# Fitting a minibinder to a TfoX domain protein

The target is a TfoX N-terminal domain-containing protein from Pseudomonadota. The site spans several of its strands and the neighbouring loops, and the binder is a helical protein of 77 residues.

Target sequence: MVKPVDPFALHACELLSGVGPCVARRMFGGWGISTDGMNIAIIAWDTLFLKTNTDTEARWLAAGGRPFVYEAKGKAMKLNYFTPPDEALESPALMLPWARLALEAAVAARKPKRRTRR

Starting binder sequence: MSPEERKELRELIREFRENRPELVKLLTPGMAKELIRLGRQVIREGGKSPAIFREYRAFFFVIFVQMLDEAEAEHHQ

Structure prediction before any mutation:
């Protein structure tokens, strides 16, 4: 029997498909969405966040994006994942520029080696 | 806790066990302490505090996301 995939996770994969086939994996009550073995988005509860990095962050902020933040007991952990503009959620075509930025961040995160020895 | 939340907790524990080798590489003593603290609070408060169960689940999810990012970032000999 095939496990049901959340409709929102399926929809997110369709929205992001302009950069390639996407796979959703359920973990710890949320979803990770990957293409070509690289995670490019997460779904935290009911909200989609796309992978960012410091080079692209300003573009996400300018579009009204908000980062995923986990906060407990006065501690906050900000992940490099931002919400896309609401319009991007309407279609894969509108999502594509943002999906490309997420893929760019994922590719940049693949550092080939360290600068110094451990 | 509701029956649905209890099932979710069991799945969360199972997912932790299945991914434990990778997850423990990311746990500092402080993170391990917080994981234990939240787990005890979930047990202590039962289903009367949905916020505490959501916090516990969110902490695991953050660790999972860090695991995914760390695996992509490192190319070690």
């Amino acid at each position: 029997m095939v496990k049901p995939v959340d409709p929102f996770a399926l929809h997110a994969c369709e929205l992001l498909s302009g950069v390639g086939p996407c796979v959703a994996r359920r973990m710890f009550g949320g979803w990770g969405i990957s293409t070509d073995g690289m995670n490019i988005a997460i779904i935290a509860w009911d909200t989609l966040f796309l992978k960012t990095n410091t080079d692209t962050e300003a573009r996400w902020l300018a579009a009204g994006g908000r980062p995923f933040v986990y906060e407990a007991k006065g501690k906050a952990m900000k992940l490099n994942y931002f919400t896309p503009p609401d319009e991007a959620l309407e279609s894969p075509a509108l999502m594509l520029p943002w999906a490309r930025l997420a893929l760019e961040a994922a590719v940049a995160a693949r550092k080939p080696k360290r600068r110094t020895r451990r | 806790m509701s029956p649905e939340e209890r099932k979710e907790l069991r799945e969360l524990i199972r997912e932790f066990r299945e991914n434990r080798p990778e997850l423990v590489k990311l746990l500092t003593p402080g993170m391990a302490k917080e994981l234990i603290r939240l787990g005890r609070q979930v047990i202590r408060e039962g289903g009367k505090s949905p916020a505490i169960f959501r916090e516990y689940r969110a902490f695991f999810f953050v660790i999972f996301v860090q695991m995914l990012d760390e695996a992509e970032a490192e190319h070690h000999q």

All structures and binding outcomes here are computed predictions, not laboratory measurements. Each step makes one or more substitutions in the running best binder and is compared with it.

## The target's Phe28 loop and Lys51

Problem: Binder Phe60 rests against target Phe28. What does Phe60→Ile do?

Solution: Predicted affinity is about the same, and the starting design stays. Isoleucine still meets Phe28, so this contact seems not to need a ring.

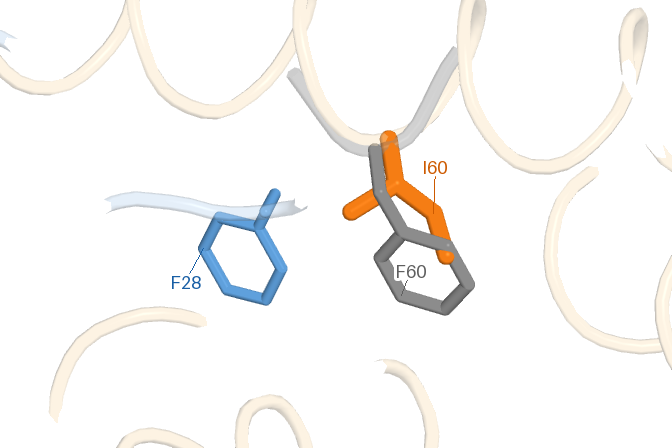
Phe60→Ile beside target Phe28, with the old side chain gray, the new one orange and target residues blue. The close-ups each come from a single predicted structure, whose polar contacts are dashed; only those that persist from model to model count as bonds in the text.

Problem: Binder Glu15 touches target Met27 and Phe28 and hydrogen-bonds to the Phe28 backbone, while binder Glu74 has no steady partner. What follows from Glu15→Leu + Glu74→Leu?

Solution: The pair is predicted to impair binding and is dropped. No reliable bound structure emerges. Losing the hydrogen bond may matter, but the substitutions cannot be judged separately.

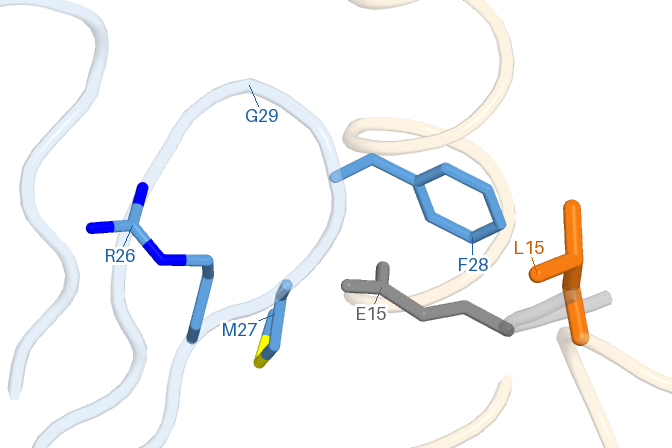
Glu15→Leu with target Arg26, Met27, Phe28 and Gly29.

Problem: Binder Asp69 forms a salt bridge with target Lys51 and a hydrogen bond with target Tyr81. How does Asp69→Ile fare?

Solution: Predicted affinity falls sharply, so aspartate stays. The variant cannot be placed with confidence. Isoleucine's side chain can make neither polar interaction, which probably explains the loss.

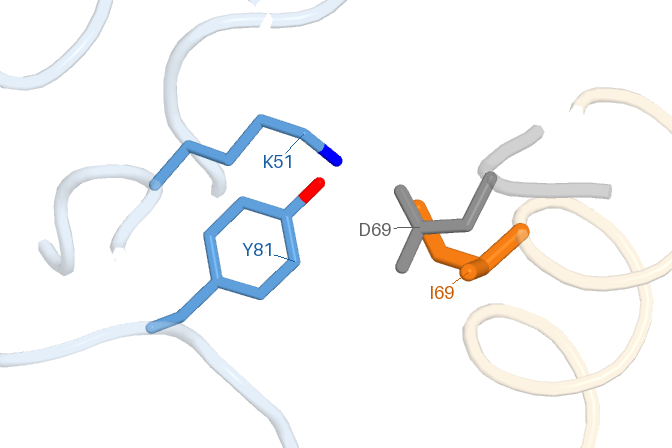
Asp69→Ile, laid onto the earlier design's pose, with target Lys51 and Tyr81.

Problem: What if binder Phe60, lying against target Phe28, undergoes Phe60→Leu?

Solution: Predicted binding hardly moves, and the running best stands. Leucine keeps the contact, again suggesting that several hydrophobic shapes suit this position.

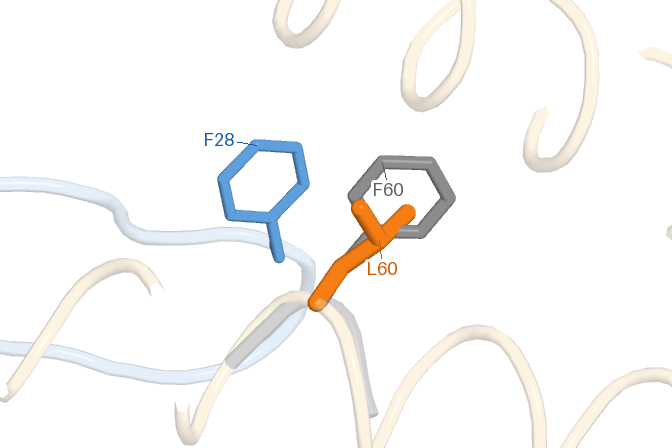
Phe60→Leu beside target Phe28.

## The binder's first helix

Problem: Binder Arg20 has no lasting contact with the target. Does Arg20→Thr matter?

Solution: It is predicted to improve binding and is carried forward. Threonine only grazes target Phe28, but nearby contacts shift. Binder Phe16 replaces Leu12 against that ring, binder Leu23 reaches target Met27, and binder Glu15 moves its hydrogen bond to the target's Gly29 backbone. The benefit may be indirect, through a reseating of the helix.

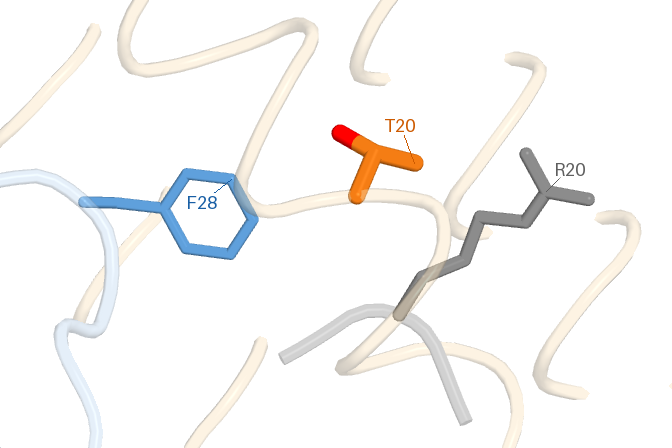
Arg20→Thr near target Phe28, with the old binder laid onto the new pose.

Problem: Binder Asn19 touches target Arg26, and Phe64, on the binder's third helix, touches target Met27 and Phe28. What comes of Asn19→Val + Phe64→Ile?

Solution: Predicted affinity holds level, and neither is kept. Val19 meets both Arg26 and Phe28, Ile64 merely brushes Met27, and binder Leu68 leaves target Asn39. Gains and losses may cancel.

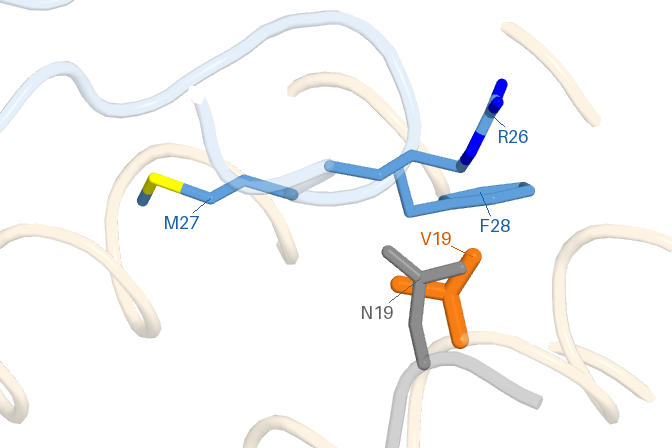
Asn19→Val with target Arg26, Met27 and Phe28.

Problem: Binder Phe16 now leans on target Phe28. What is the effect of Phe16→Leu?

Solution: Predicted affinity falls steeply, and phenylalanine stays. Leucine still touches Phe28, but binder Leu23 loses target Met27 and Phe28, and binder Leu26 loses target Arg25. The larger ring may hold this stretch of helix in position.

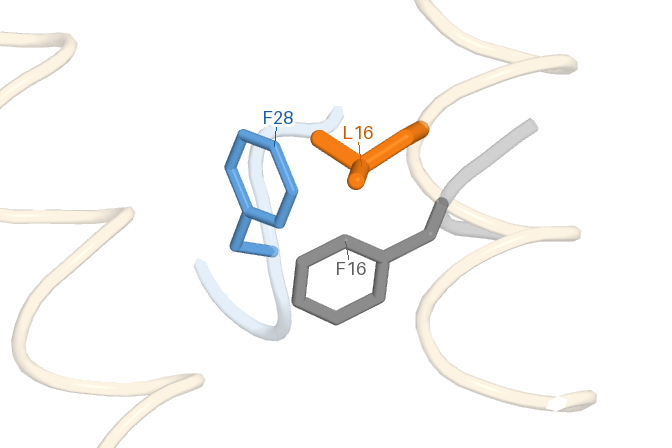
Phe16→Leu beside target Phe28.

Problem: With binder Asn19 still against target Arg26, and binder Phe64 against target Met27 and Phe28, what does Asn19→Asp + Phe64→Tyr do?

Solution: Predicted affinity rises greatly, and both join the running best. Asp19 makes a salt bridge with Arg26, touches Phe28 and hydrogen-bonds to its backbone, while Tyr64 keeps the old ring's partners. Binder Glu18 also pairs with Arg26, and binder Phe61 gains target Trp45 and Phe68, though some first-helix contacts lapse. Negative charge beside the arginine is a plausible cause, but neither substitution is tested alone.

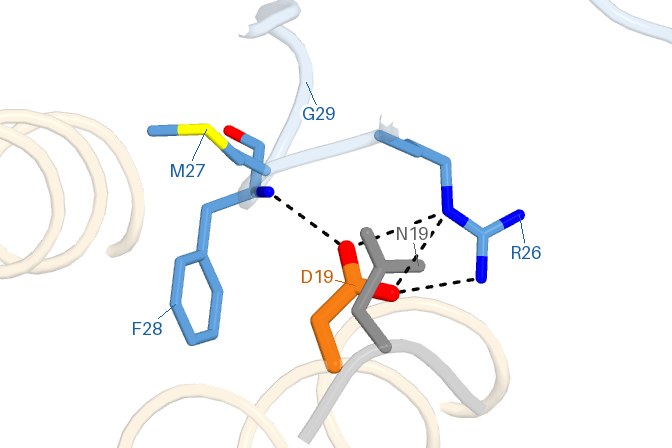
Asn19→Asp with target Arg26, Met27, Phe28 and Gly29.

## The binder's C-terminal region

Problem: His75, in the binder's tail, lies against target Arg110. How does His75→Val compare?

Solution: Predicted binding is essentially unchanged, so histidine remains. Val75 instead hydrogen-bonds through its backbone to target Arg115, suggesting an adaptable tail.

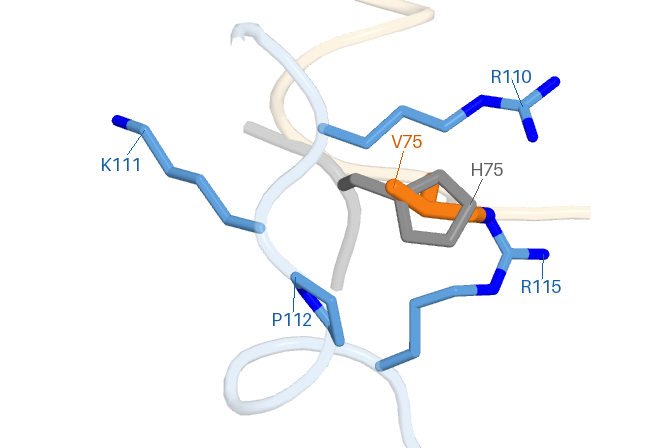
His75→Val with target Arg110, Lys111, Pro112 and Arg115.

Problem: On the third helix, binder Leu68 touches target Met27 and Asn39, while binder Glu72 hydrogen-bonds to the Asn39 backbone and forms a salt bridge with target Lys51. What about Leu68→Lys + Glu72→Phe?

Solution: Predicted affinity falls, and the pair is discarded. Lys68 scarcely reaches Asn39, and Phe72 trades the polar bonds for contact with target Met38 and Arg110. Binder Glu18 also loses its salt bridge. Placing a charge where leucine meets methionine may be costly, though either substitution could be responsible.

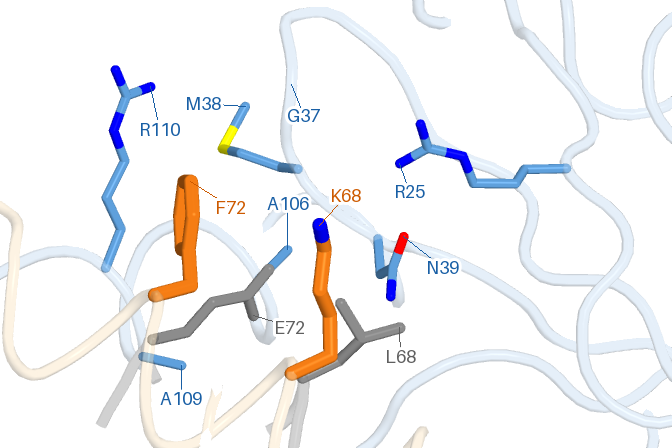
Leu68→Lys + Glu72→Phe with target residues including Met38, Asn39 and Arg110.

Problem: What happens with Glu72→Ile alone, at the glutamate linked to target Asn39 and Lys51?

Solution: Predicted affinity stays about level, and the running best is retained. Isoleucine just skims target Ala109 and Arg110, while first-helix contacts rearrange. The glutamate's bonds appear dispensable.

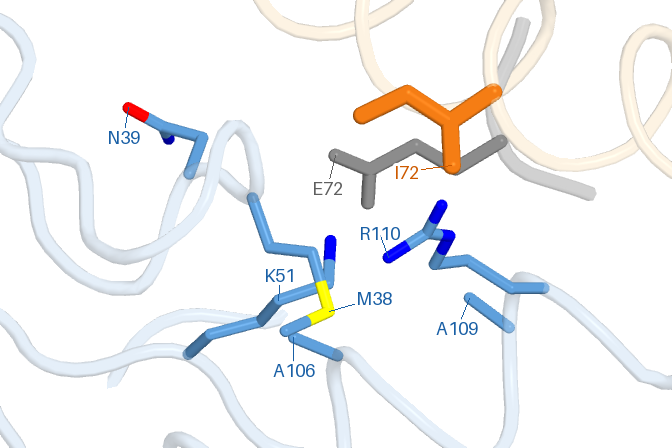
Glu72→Ile with target Asn39, Lys51, Ala109 and Arg110.

## The third helix across the target's strands

Problem: Binder Gln66 sits against target Leu79. What does Gln66→Arg change?

Solution: The substitution is predicted to improve binding and enters the running best. Arginine keeps the Leu79 contact and hydrogen-bonds to the backbone of target Lys78, probably helped by its longer reach. Among other shifts, binder Arg57 meets target Gly29 and binder Phe61 leaves target Phe68.

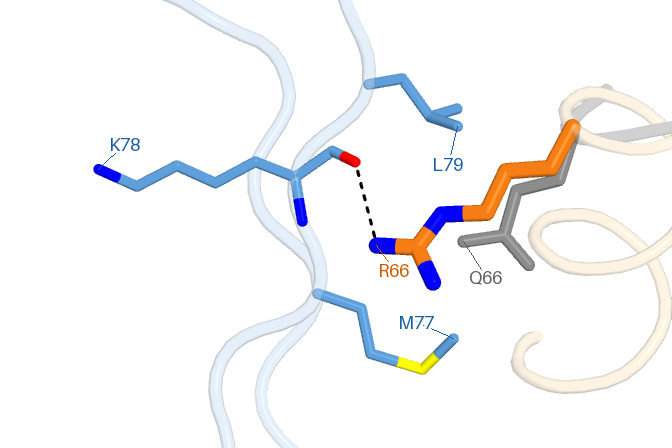
Gln66→Arg with target Met77, Lys78 and Leu79.

Problem: Binder Phe61 contacts target Met27, Gly30, Ile42 and Ala44. How does Phe61→Val fare?

Solution: A large fall in predicted affinity rules it out. Valine touches Met27, Ala44 and target Phe68 but loses Gly30 and Ile42. It is probably too small to fill this hydrophobic space.

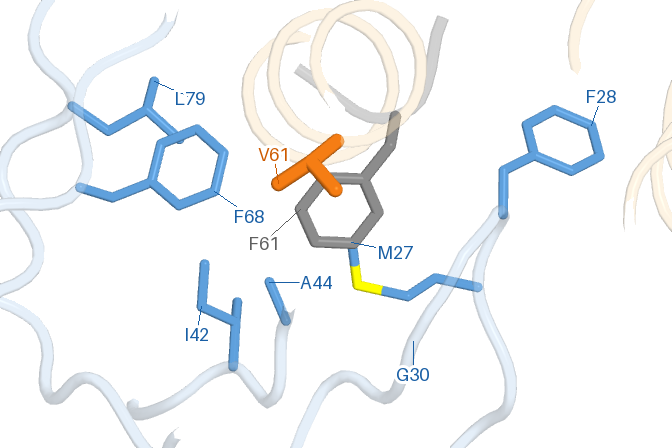
Phe61→Val with target Met27, Gly30, Ile42, Ala44 and Phe68.

Problem: In that same space between target Met27, Gly30, Ile42 and Ala44, what does Phe61→Ile do?

Solution: It is predicted to impair binding severely, so phenylalanine stays. Isoleucine contacts only target Phe28. Hydrophobicity alone seems insufficient without the broad, flat ring.

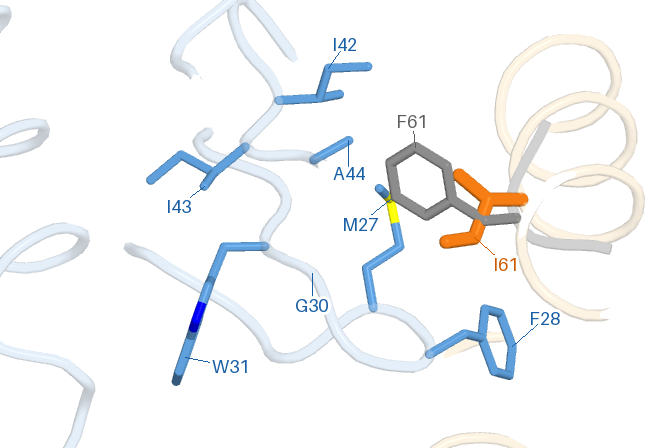
Phe61→Ile with target Met27, Phe28, Gly30, Ile42 and Ala44.

Problem: Binder Glu72 now touches target Met38 and hydrogen-bonds to the target's Asn39 backbone. What follows from Glu72→Gln?

Solution: Predicted binding is much the same, and glutamate remains. Glutamine bonds to the backbones of target Gly37 and Asn39. As with isoleucine, the result suggests that charge is optional here.

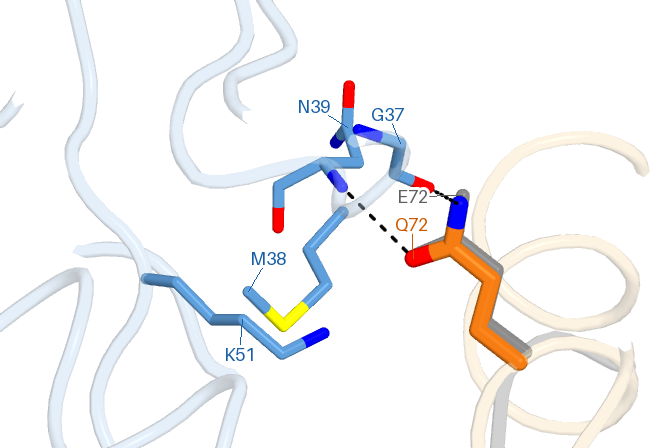
Glu72→Gln with target Gly37, Met38, Asn39 and Lys51.

Problem: Binder Phe61 meets target Met27, Gly30, Ile42 and Ala44, and His76 in the binder's tail meets target Arg110 and Pro112. What comes of Phe61→His + His76→Tyr?

Solution: Predicted affinity falls a long way, and neither is adopted. His61 touches Gly30 and target Phe28, bonding to the latter's backbone, but loses its other partners. Tyr76 keeps only Arg110. A smaller, polar ring at 61 is the likelier cause, given the earlier steps there, although Tyr76 may contribute.

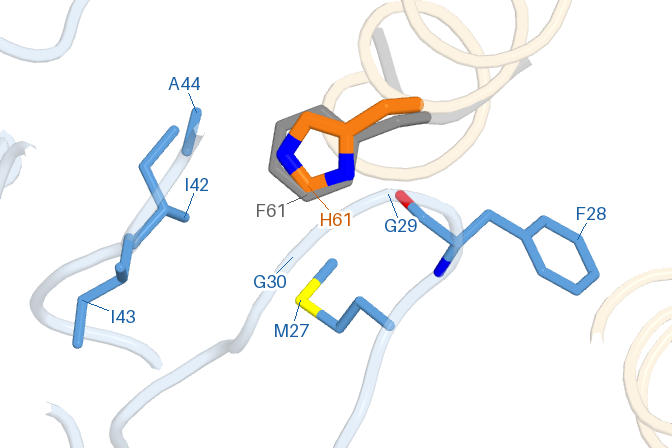
Phe61→His with target Met27, Phe28, Gly30, Ile42 and Ala44.

Problem: On the first helix, binder Leu23 touches target Arg25, Met27 and Phe28; on the third, binder Phe59 touches target Met77. What is the effect of Leu23→Ala + Phe59→Glu?

Solution: Predicted affinity scarcely changes, leaving the running best in place. Ala23 retains only Phe28, and Glu59 still meets Met77. Binder Glu72 regains its salt bridge with target Lys51, while binder Val62 loses target Tyr70. Neither large side chain seems essential, though opposing effects could be hidden.

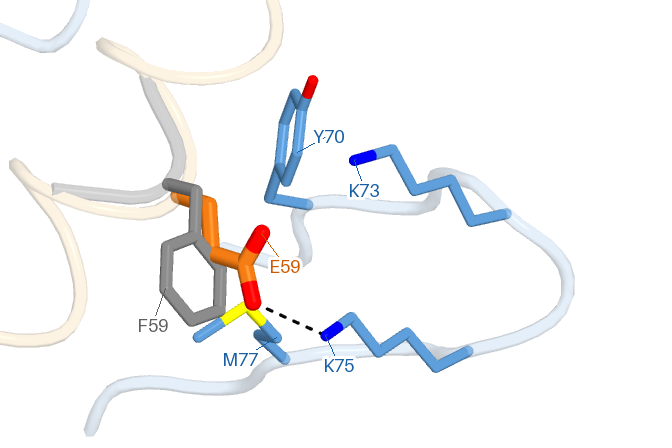
Phe59→Glu with target Tyr70, Lys73, Lys75 and Met77.

## The whole interface

The overall best design carries Asn19→Asp + Arg20→Thr + Phe64→Tyr + Gln66→Arg. Its predicted binding is far better than that of the start, and its interface is modelled with confidence.

Final binder sequence: MSPEERKELRELIREFREDTPELVKLLTPGMAKELIRLGRQVIREGGKSPAIFREYRAFFFVIYVRMLDEAEAEHHQ

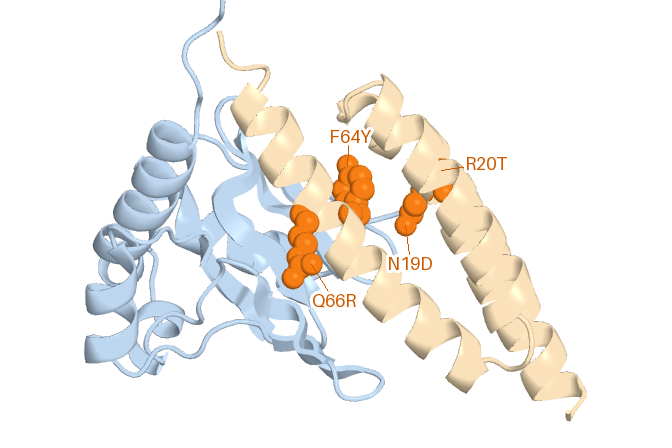
The final complex, with the target pale blue, the binder pale orange and side chains that differ from the start as orange spheres.

The predictions favor a binder that surrounds target Phe28 and lays its third helix across the neighbouring strands. Three binder positions stand out: phenylalanine at 16 against target Phe28, phenylalanine at 61 among target Met27, Gly30, Ile42 and Ala44, and aspartate at 69 facing target Lys51 and Tyr81.

They also favor threonine at 20, arginine at 66 reaching the target's Lys78 backbone, and the combination of aspartate at 19, beside target Arg26, with tyrosine at 64. Position 60 accepts isoleucine or leucine, and positions 72 and 75 tolerate changes in chemistry.

The predictions argue against smaller aliphatic side chains at 16 or 61 and against a hydrophobic replacement for Asp69. They also disfavor Glu15→Leu + Glu74→Leu, Leu68→Lys + Glu72→Phe and Phe61→His + His76→Tyr, each judged only as a pair.